Client: The target is a WapI family immunity protein from Micrococcaceae, and the binder is a 63-residue miniprotein. Everything said here about structure and binding comes from computer prediction, not from experiment.
Target sequence: MKFVSRDGAIFELAVDSYQFPAREGAVFGRDADSNWLNVRGNLSLPDGRSSNFRDPCLTTWDARELADWLRSVSCGHAPSLSSNDGPGLVFDEPCLAFDAEQLEGDTAVLRVYLSLEAEPAFVVEGAHGMFENYVQLTMSLAELGRAAAEWDAEIKAYPVR
Starting binder, the first reference: RVEEFMEKAIYKNKNPDAVVLKIDGKKYTPAELMEMLENDPDRLYELLEGFLEKRERRKSGIR

Predicted structure:
């Protein structure tokens, strides 16, 4: 799926494959190792800087939680970025995390936290702690809804197994 | 490597009340991790070593 910010920043997230082959004899839906996904991210900033990563940082369950969360935000259920509770969406692998805030009208700010293996080499004087490196993308709720639908369609190729 | 991770998750984090880690569905803040360090350091080290070891094993292609 692709997020295009009004300022020209672009973040793209895709699933390349399962990390591991399906385990023979494993109980369907109970083998975490069978559900890890190789994820690829691409960030392009308005000033021409770019970064990418590839990491097994989401499970099939995490990918579905992300689709559901993006859809919820697109329906006007965004958390506040001024909250001091940390990212609204956090996974067991902390490479990716997400937050959002609805502005006036149908505009939202999506925040994508890029940590550890996902961290851009060019990020951000003074960002030393976990979830202190992030990009913000401004778009409509309708654009978020379309991105959620794109992600949902893509992850159907990677069922829980 | 636990000590290096503790720098990022506890000591260098600007907001002690913001979630920085999720393990087995449980979320942790820098303040909670610091409290564990003060009250039961062996438990904290076991938690973080387990997290980092599983992560490193998986990323090296080991199930």
């Amino acid at each position: 799926m692709k997020f295009v910010s009004r300022d020209g920043a672009i973040f793209e997230l895709a699933v390349d494959s399962y990390q591991f082959p399906a385990r023979e004899g494993a109980v369907f839906g109970r083998d975490a190792d069978s559900n890890w996904l190789n994820v690829r991210g691409n960030l392009s900033l308005p000033d021409g800087r770019s970064s990418n990563f590839r990491d097994p940082c989401l499970t099939t369950w995490d990918a579905r939680e992300l689709a559901d969360w993006l859809r919820s935000v697109s329906c006007g259920h965004a958390p506040s970025l001024s909250s001091n509770d940390g990212p609204g969406l956090v996974f067991d692998e902390p490479c990716l995390a997400f937050d959002a805030e609805q502005l006036e009208g149908d505009t939202a700010v999506l925040r994508v936290y890029l940590s550890l293996e996902a961290e851009p080499a060019f990020v951000v004087e003074g960002a030393h702690g976990m979830f202190e490196n992030y990009v913000q993308l401004t778009m409509s709720l309708a654009e978020l809804g379309r991105a959620a639908a794109e992600w949902d369609a893509e992850i159907k190729a990677y069922p829980v197994r | 490597r636990v000590e290096e991770f503790m720098e990022k998750a506890i000591y260098k984090n600007k907001n002690p009340d913001a979630v920085v880690l999720k393990i087995d569905g449980k979320k942790y803040t820098p303040a909670e991790l610091m409290e564990m360090l003060e009250n039961d350091p062996d438990r904290l080290y076991e938690l973080l070593e387990g997290f980092l070891e599983k992560r490193e094993r998986r990323k090296s292609g080991i199930r």

Client: The first step makes two substitutions in the binder, aspartate 24 to serine and arginine 55 to asparagine. Asp24, in a loop, sits near the like charge of the target's Asp92. Arg55, on the third helix, rests on the target's Glu93 and forms salt bridges with Glu93 and Glu117. With both changes, is the complex predicted to be more or less stable?

Consultant: Much less stable, by prediction, so the reference stays as it is. The model no longer places the binder confidently, which leaves no new contacts to read. Asparagine has no charge to offer the two target glutamates, a likely factor, though the pair can't be separated here.

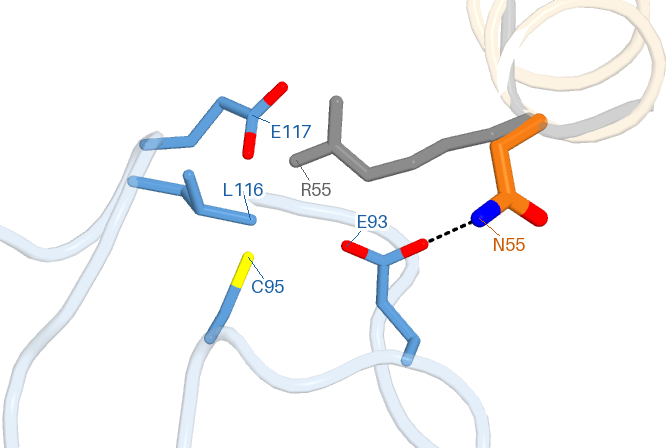
Arginine 55 to asparagine, with the old side chain in gray, the new one in orange, and the target's Glu93, Cys95, Leu116 and Glu117 in blue. Here and below, any dashes link polar atoms that lie close in one sampled model; the text follows the consensus of the predictions, so the two can differ.

Client: Next, on the same reference, arginine 58 to histidine and lysine 59 to glutamate. Both residues sit on the binder's third helix. Arg58 lies against the target's Phe20 and Trp36, forms a salt bridge with Glu93, and hydrogen-bonds through its side chain to the backbone of Pro56 and through its own backbone to Gln19. Lys59 forms salt bridges with the target's Asp55, Glu93 and Glu117. Can you tell me whether this pair improves or worsens predicted binding?

Consultant: It worsens it, by a large margin in the predictions, and the reference is kept. Again there is no trustworthy placement to inspect. Glu59 would put a negative charge among three target acids, so repulsion probably contributes, but the share due to His58 is unknown.

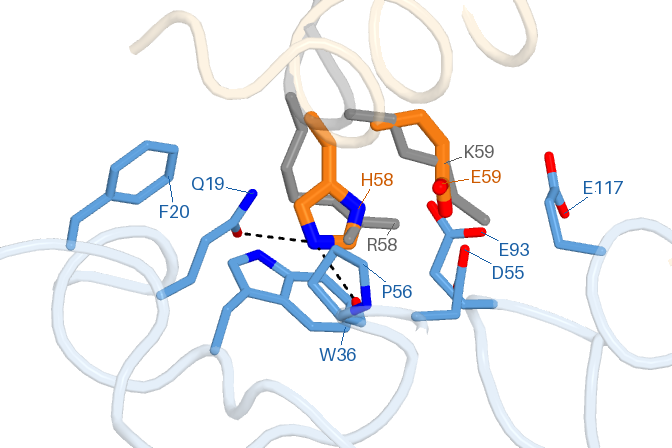
Arginine 58 to histidine and lysine 59 to glutamate, with the target's Gln19, Phe20, Trp36, Asp55, Pro56, Glu93 and Glu117.

Client: Then lysine 12 to leucine together with arginine 55 to glutamine. The binder's Lys12, in a loop, rests on the target's His128, and Arg55 has the glutamate contacts already described. Does this pair reduce the binder's predicted affinity?

Consultant: Yes, predicted affinity seems to fall sharply, and neither substitution is carried forward. The predicted pose is too uncertain to show what Leu12 or Gln55 touches. Glutamine is polar but uncharged, so it can't replace the arginine's salt bridges, which may be part of the problem.

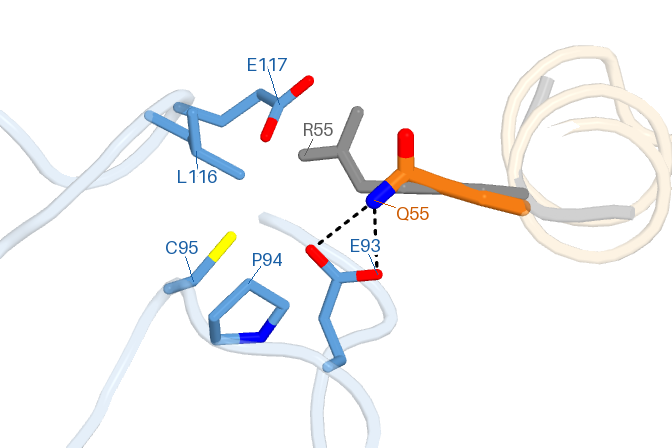
Arginine 55 to glutamine, with the target's Glu93, Pro94, Cys95, Leu116 and Glu117.

Client: What about aromatic residues on that helix: arginine 55 to tryptophan with lysine 59 to tyrosine? Both original residues form salt bridges with the target's Glu93 and Glu117, and Lys59 also pairs with Asp55. Is predicted binding enhanced in this variant?

Consultant: No, it is strongly diminished in the predictions, and the reference remains. No reliable placement emerges for either aromatic ring. The pair removes two positive charges facing a cluster of target acids, and that loss plausibly outweighs any gain in bulk.

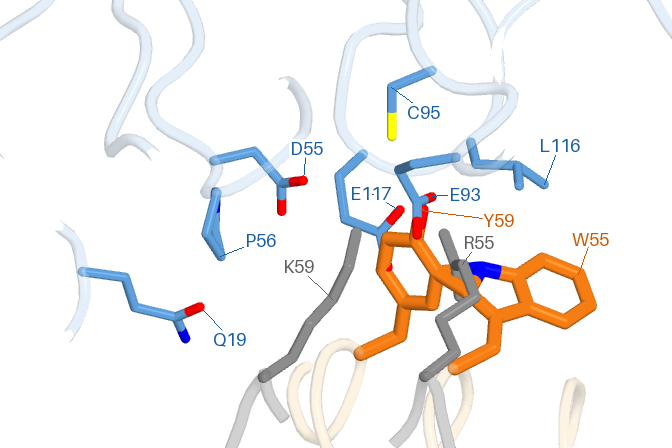
Arginine 55 to tryptophan and lysine 59 to tyrosine, the variant laid onto the earlier design's pose, with the target's Gln19, Asp55, Pro56, Glu93, Cys95, Leu116 and Glu117.

Client: The next step is a single substitution, arginine 58 to glutamate. The arginine's contacts with the target's Gln19, Phe20, Trp36, Pro56 and Glu93 are all at stake. Is the variant worth pursuing for binding?

Consultant: No, it is expected to bind far worse, and the reference is unchanged. The model loses its confident pose here too. With only one change made, the effect belongs to position 58. The reversed charge would face the target's Glu93, so repulsion is a reasonable inference.

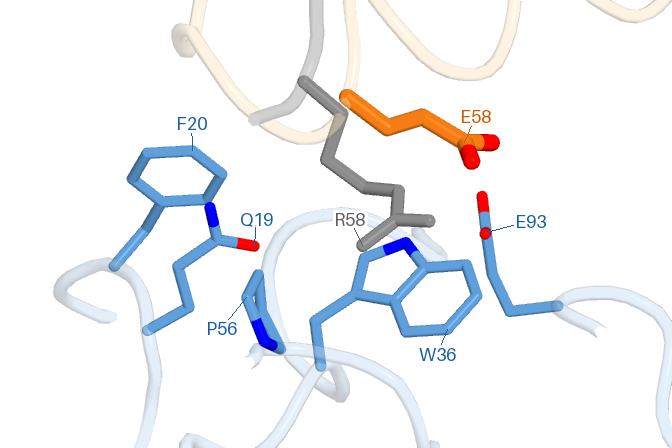
Arginine 58 to glutamate, with the target's Gln19, Phe20, Trp36, Pro56 and Glu93.

Client: Now lysine 59 to arginine with isoleucine 62 to tyrosine. Lys59 forms salt bridges with the target's Asp55, Glu93 and Glu117, while Ile62, in the loop after the helix, only grazes Phe20. If both go into the binder, is the complex predicted to be more or less stable?

Consultant: More stable, by prediction, so both substitutions enter the reference. Arg59 keeps all three salt bridges and also rests on the target's Pro56, while Tyr62 still only grazes Phe20. Nearby, the binder's Arg58 gains contact with Gln19, including an added hydrogen bond. Arginine preserves the positive charge the acids favor, but the gain belongs to the pair, not to either change alone.

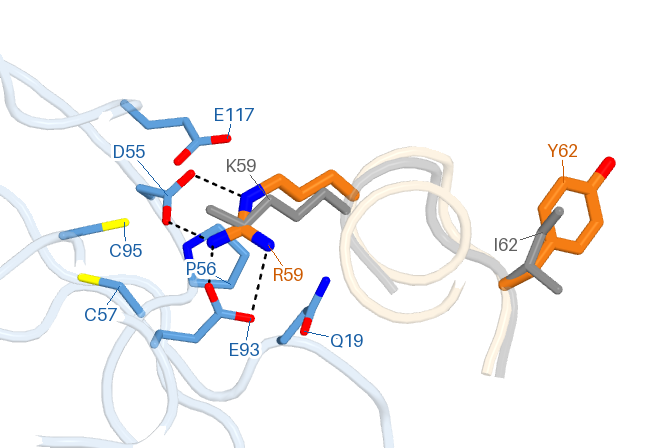
Lysine 59 to arginine and isoleucine 62 to tyrosine, with the target's Gln19, Asp55, Pro56, Cys57, Glu93, Cys95 and Glu117.

Client: From this new reference, take aspartate 17 to leucine and arginine 58 to tyrosine. The binder's Asp17, in a loop, has marginal contact with the target's Asn84 and Asp85. Arg58 keeps its earlier contacts plus the added ones to Gln19. Can you tell me whether this improves or worsens predicted binding?

Consultant: It worsens it greatly in the predictions, and the reference holds. Tyr58 still lies against the target's Phe20, Trp36 and Pro56 and hydrogen-bonds to Glu93, but the salt bridge is gone, as is the side-chain hydrogen bond to Pro56's backbone. Leu17 merely grazes Asn84. The binder's Arg57 gains a salt bridge with Asp33, evidently too little to compensate. Lost charge at position 58 is a likely contributor, though Leu17 can't be excluded.

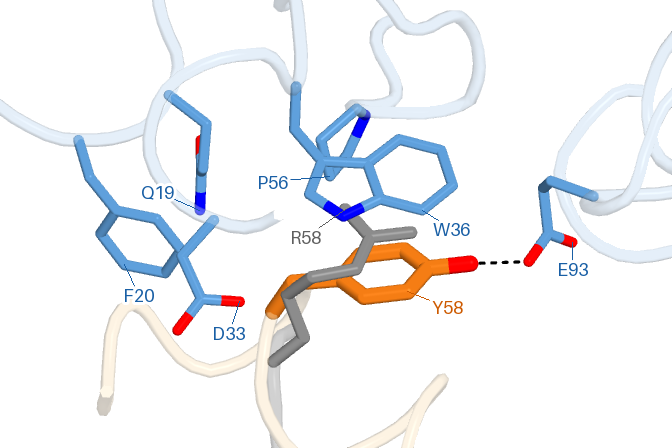
Arginine 58 to tyrosine, with the target's Gln19, Phe20, Asp33, Trp36, Pro56 and Glu93.

Client: Next, aspartate 17 to histidine and arginine 63 to tyrosine. Asp17 is again the marginal loop residue. Arg63, at the binder's C-terminus, rests on the target's Arg23 and Asp33, despite sharing a charge with Arg23. Does the pair reduce predicted affinity?

Consultant: Yes, predicted affinity seems to decrease, so the reference stays. Tyr63 lies against the target's Phe20 and Asp33, His17 remains marginal, and the binder's Asn15 gains a hydrogen bond to the backbone of Asn84. These contacts don't clearly explain the drop; the loss of a positive charge beside Asp33 may play a part.

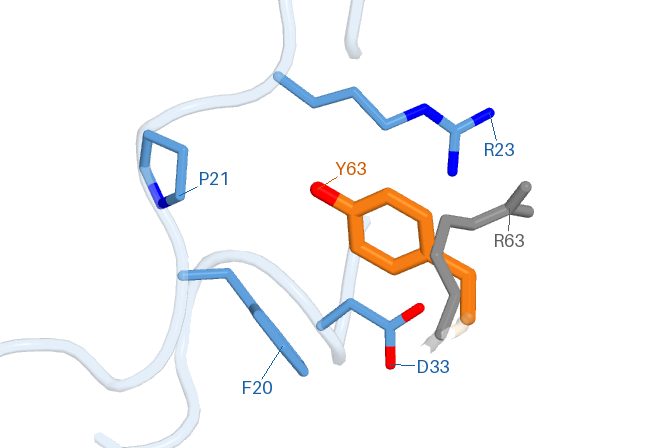
Arginine 63 to tyrosine, with the target's Phe20, Pro21, Arg23 and Asp33.

Client: Turning to the first helix: alanine 9 to valine. Ala9 has no steady contact with the target. Is predicted binding enhanced?

Consultant: Yes, enhanced in the predictions, and Val9 joins the reference. It now rests on the target's Met130, although the binder's Asn13 gives up its contact with Gly129. A larger nonpolar side chain beside a nonpolar methionine is a sensible explanation.

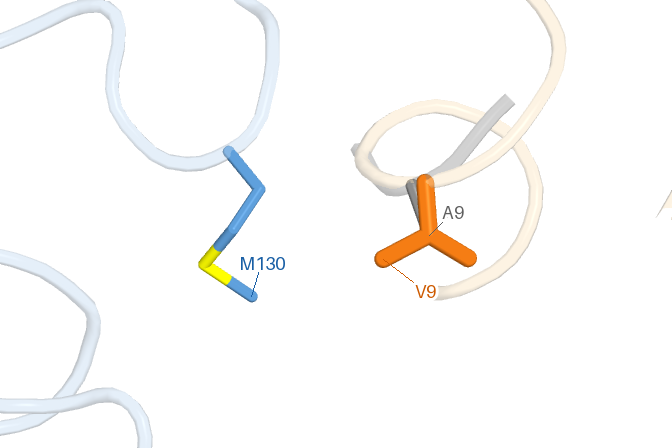
Alanine 9 to valine, with the target's Met130.

Client: Position 63 again, this time arginine to lysine alone. In the present reference, Arg63 rests on the target's Phe20, Arg23 and Asp33 and hydrogen-bonds to the backbone of Pro21. Is the lysine variant worth pursuing?

Consultant: No, it is predicted to bind worse, and Arg63 stays. Lys63 makes no steady contact with the target, and the binder's Lys8 also loses its contact with Leu116. Since lysine keeps the positive charge, charge alone seems insufficient here; arginine's larger side chain probably matters too.

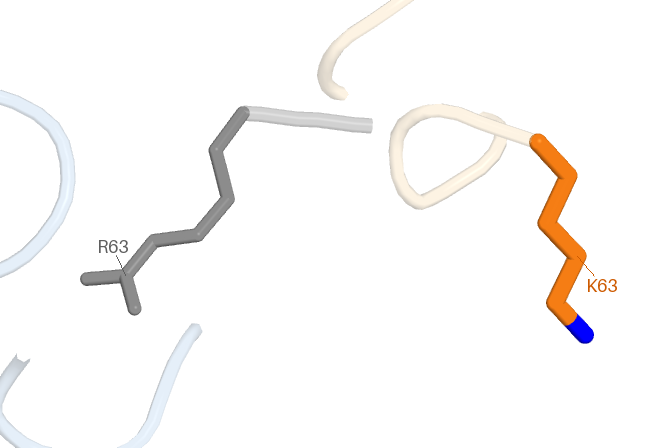
Arginine 63 to lysine, the old binder laid onto the new pose, with no target residue close enough to be drawn.

Client: What of aspartate 24 to glutamate? In this reference, Asp24 only brushes the target's Asp92. Is the complex expected to be more or less stable?

Consultant: About equally stable, by prediction, so the reference is not changed. Glu24 brushes Asp92 just as lightly. The charge is the same and the contact is slight before and after, which fits a neutral result.

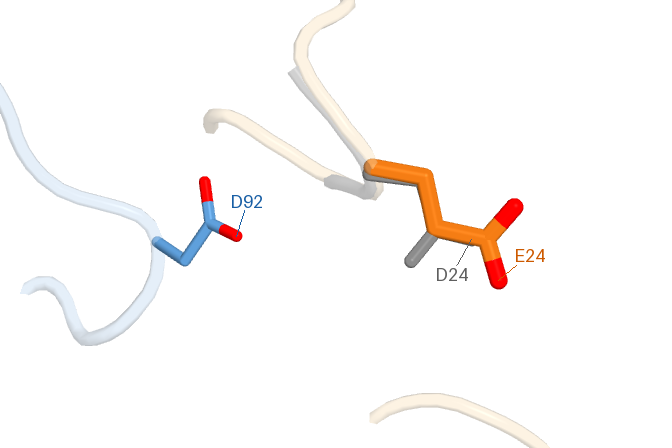
Aspartate 24 to glutamate, with the target's Asp92.

Client: Then lysine 8 to tyrosine, on the first helix. Lys8 lies along the target's Leu116, Gly129 and Met130, forms a salt bridge with Glu119, and shares a backbone-to-backbone hydrogen bond with Met130. Does tyrosine improve or worsen predicted binding?

Consultant: It worsens it, according to the predictions, and Lys8 is retained. Tyr8 keeps the backbone bond and the neighboring contacts, and even adds His128. What disappears is the salt bridge with Glu119, which an uncharged tyrosine can't form, and that is the likeliest cost.

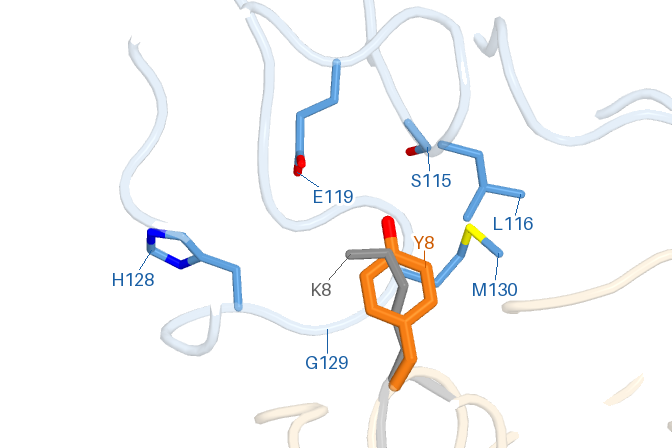
Lysine 8 to tyrosine, with the target's Ser115, Leu116, Glu119, His128, Gly129 and Met130.

Client: In the loop that follows, asparagine 13 to lysine with lysine 14 to histidine. Asn13 has marginal contact with the target's Gly129, Met130 and Glu132. Lys14 rests on Glu132 and hydrogen-bonds to it through its own backbone. Does this pair reduce predicted affinity?

Consultant: Yes, it seems to decrease, and the reference is kept. Lys13 gains a salt bridge with the target's Glu132 and a hydrogen bond to Met130's backbone, and the binder's Lys22 reaches Asp92. But His14 only grazes Glu132, and Lys8 loses its contacts with Gly129 and Met130. Those losses may outweigh the new charge pairing.

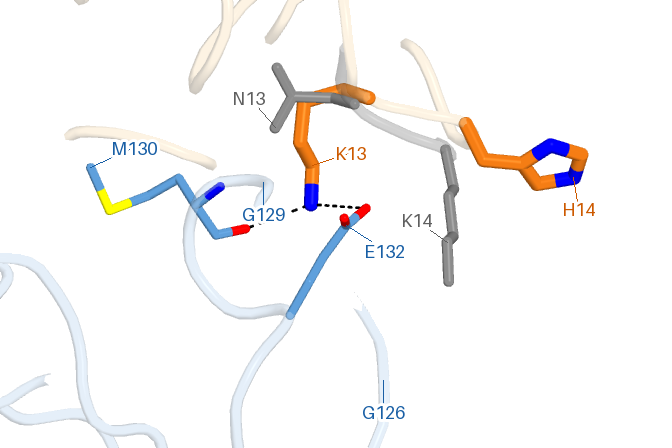
Asparagine 13 to lysine and lysine 14 to histidine, with the target's Gly126, Gly129, Met130 and Glu132.

Client: And asparagine 13 to arginine by itself, with the same marginal starting contacts? Is predicted binding enhanced?

Consultant: No, diminished in the predictions, so Asn13 remains. Arg13 also forms a salt bridge with the target's Glu132 and a hydrogen bond to Met130's backbone. Yet Lys8 again loses Gly129 and Met130, and Lys14 loses its backbone bond to Glu132. A larger side chain at 13 probably disturbs its neighbors more than its charge repays.

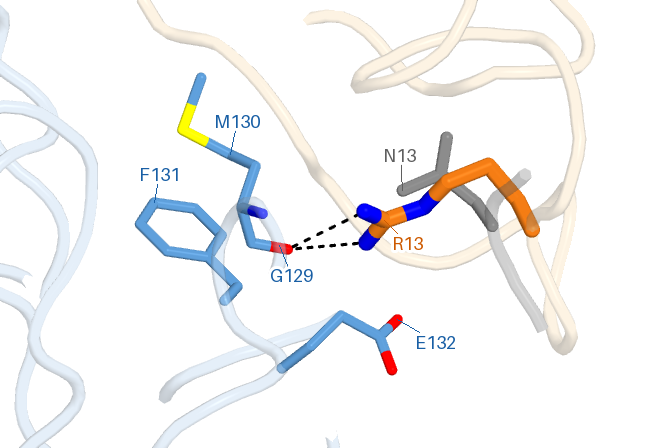
Asparagine 13 to arginine, with the target's Gly129, Met130, Phe131 and Glu132.

Client: Next is lysine 12 to glycine, which removes the side chain resting on the target's His128. Is it worth pursuing for binding?

Consultant: Not for binding; the prediction is essentially unchanged, and the reference keeps Lys12. Gly12 gains a backbone-to-backbone hydrogen bond with the target's Gly129, while the binder's Lys8 loses Leu116. The gain and the losses may roughly cancel.

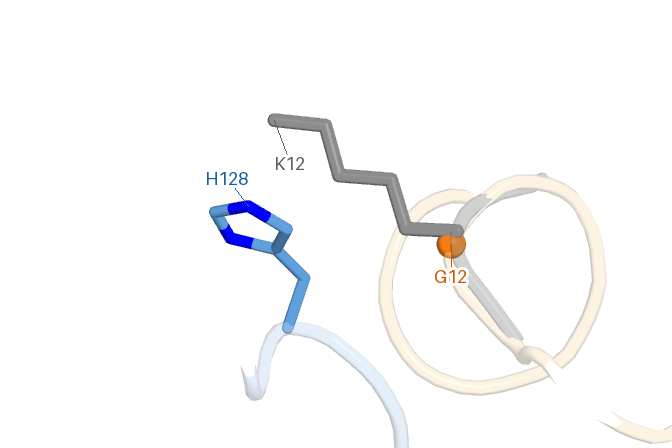
Lysine 12 to glycine, with the target's His128.

Client: And alanine 18 to glycine? Ala18, in a loop, has slight contact with the target's Asn84, Asp85 and Gly86. Is the complex predicted to be more or less stable?

Consultant: About equally stable, in the model's estimate, and Ala18 stays. Gly18 touches the same three residues just as lightly. Only a small nonpolar group is removed, so little change is unsurprising.

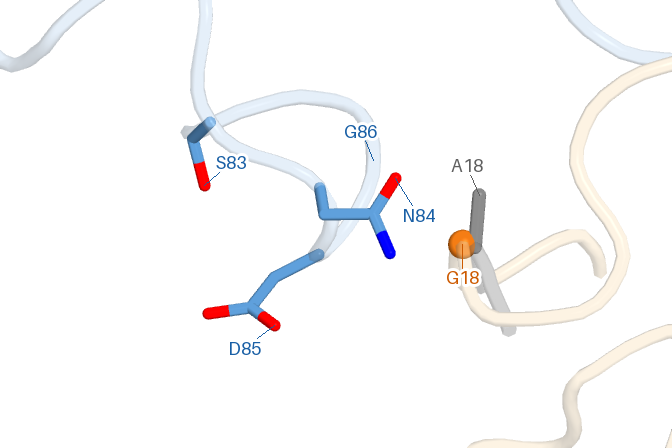
Alanine 18 to glycine, with the target's Ser83, Asn84, Asp85 and Gly86.

Client: Which design comes out best overall?

Consultant: The reference carrying valine 9, arginine 59 and tyrosine 62. It is predicted to be far better than the starting binder, with a confident interface.
Best design: RVEEFMEKVIYKNKNPDAVVLKIDGKKYTPAELMEMLENDPDRLYELLEGFLEKRERRRSGYR

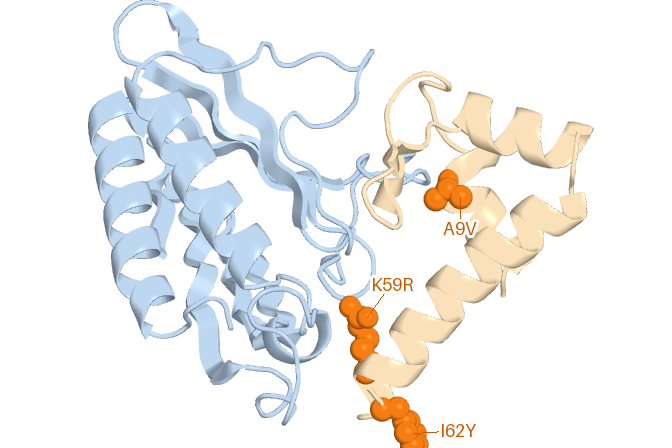
The whole final complex, target in pale blue and binder in pale orange, with the side chains that differ from the start as orange spheres.

Client: So what does this target want from a binder?

Consultant: The predictions favor positive charge on the third helix, facing the target's Asp55, Glu93 and Glu117. Position 58 has the firmest evidence: glutamate alone is very damaging, and histidine and tyrosine fare badly in pairs, so arginine is the choice. At 55, every uncharged replacement fails, though always alongside another change, so keeping arginine is advisable rather than proven. At 59, arginine appears in a favorable pair, while glutamate and tyrosine appear in poor ones.

At the C-terminus, arginine 63 is favored over lysine; tyrosine also does worse, but only in a pair. On the first helix, a nonpolar residue at 9 suits the target's Met130, and lysine at 8 suits Glu119 better than tyrosine does. At 13, a small polar asparagine is preferred, because a new salt bridge there comes with lost contacts nearby. Positions 12, 18 and 24 tolerate the single changes tried, so they offer freedom but little predicted gain. Above all, avoid placing negative charge against the acidic patch, and don't judge a substitution by its own new contacts without checking what its neighbors lose.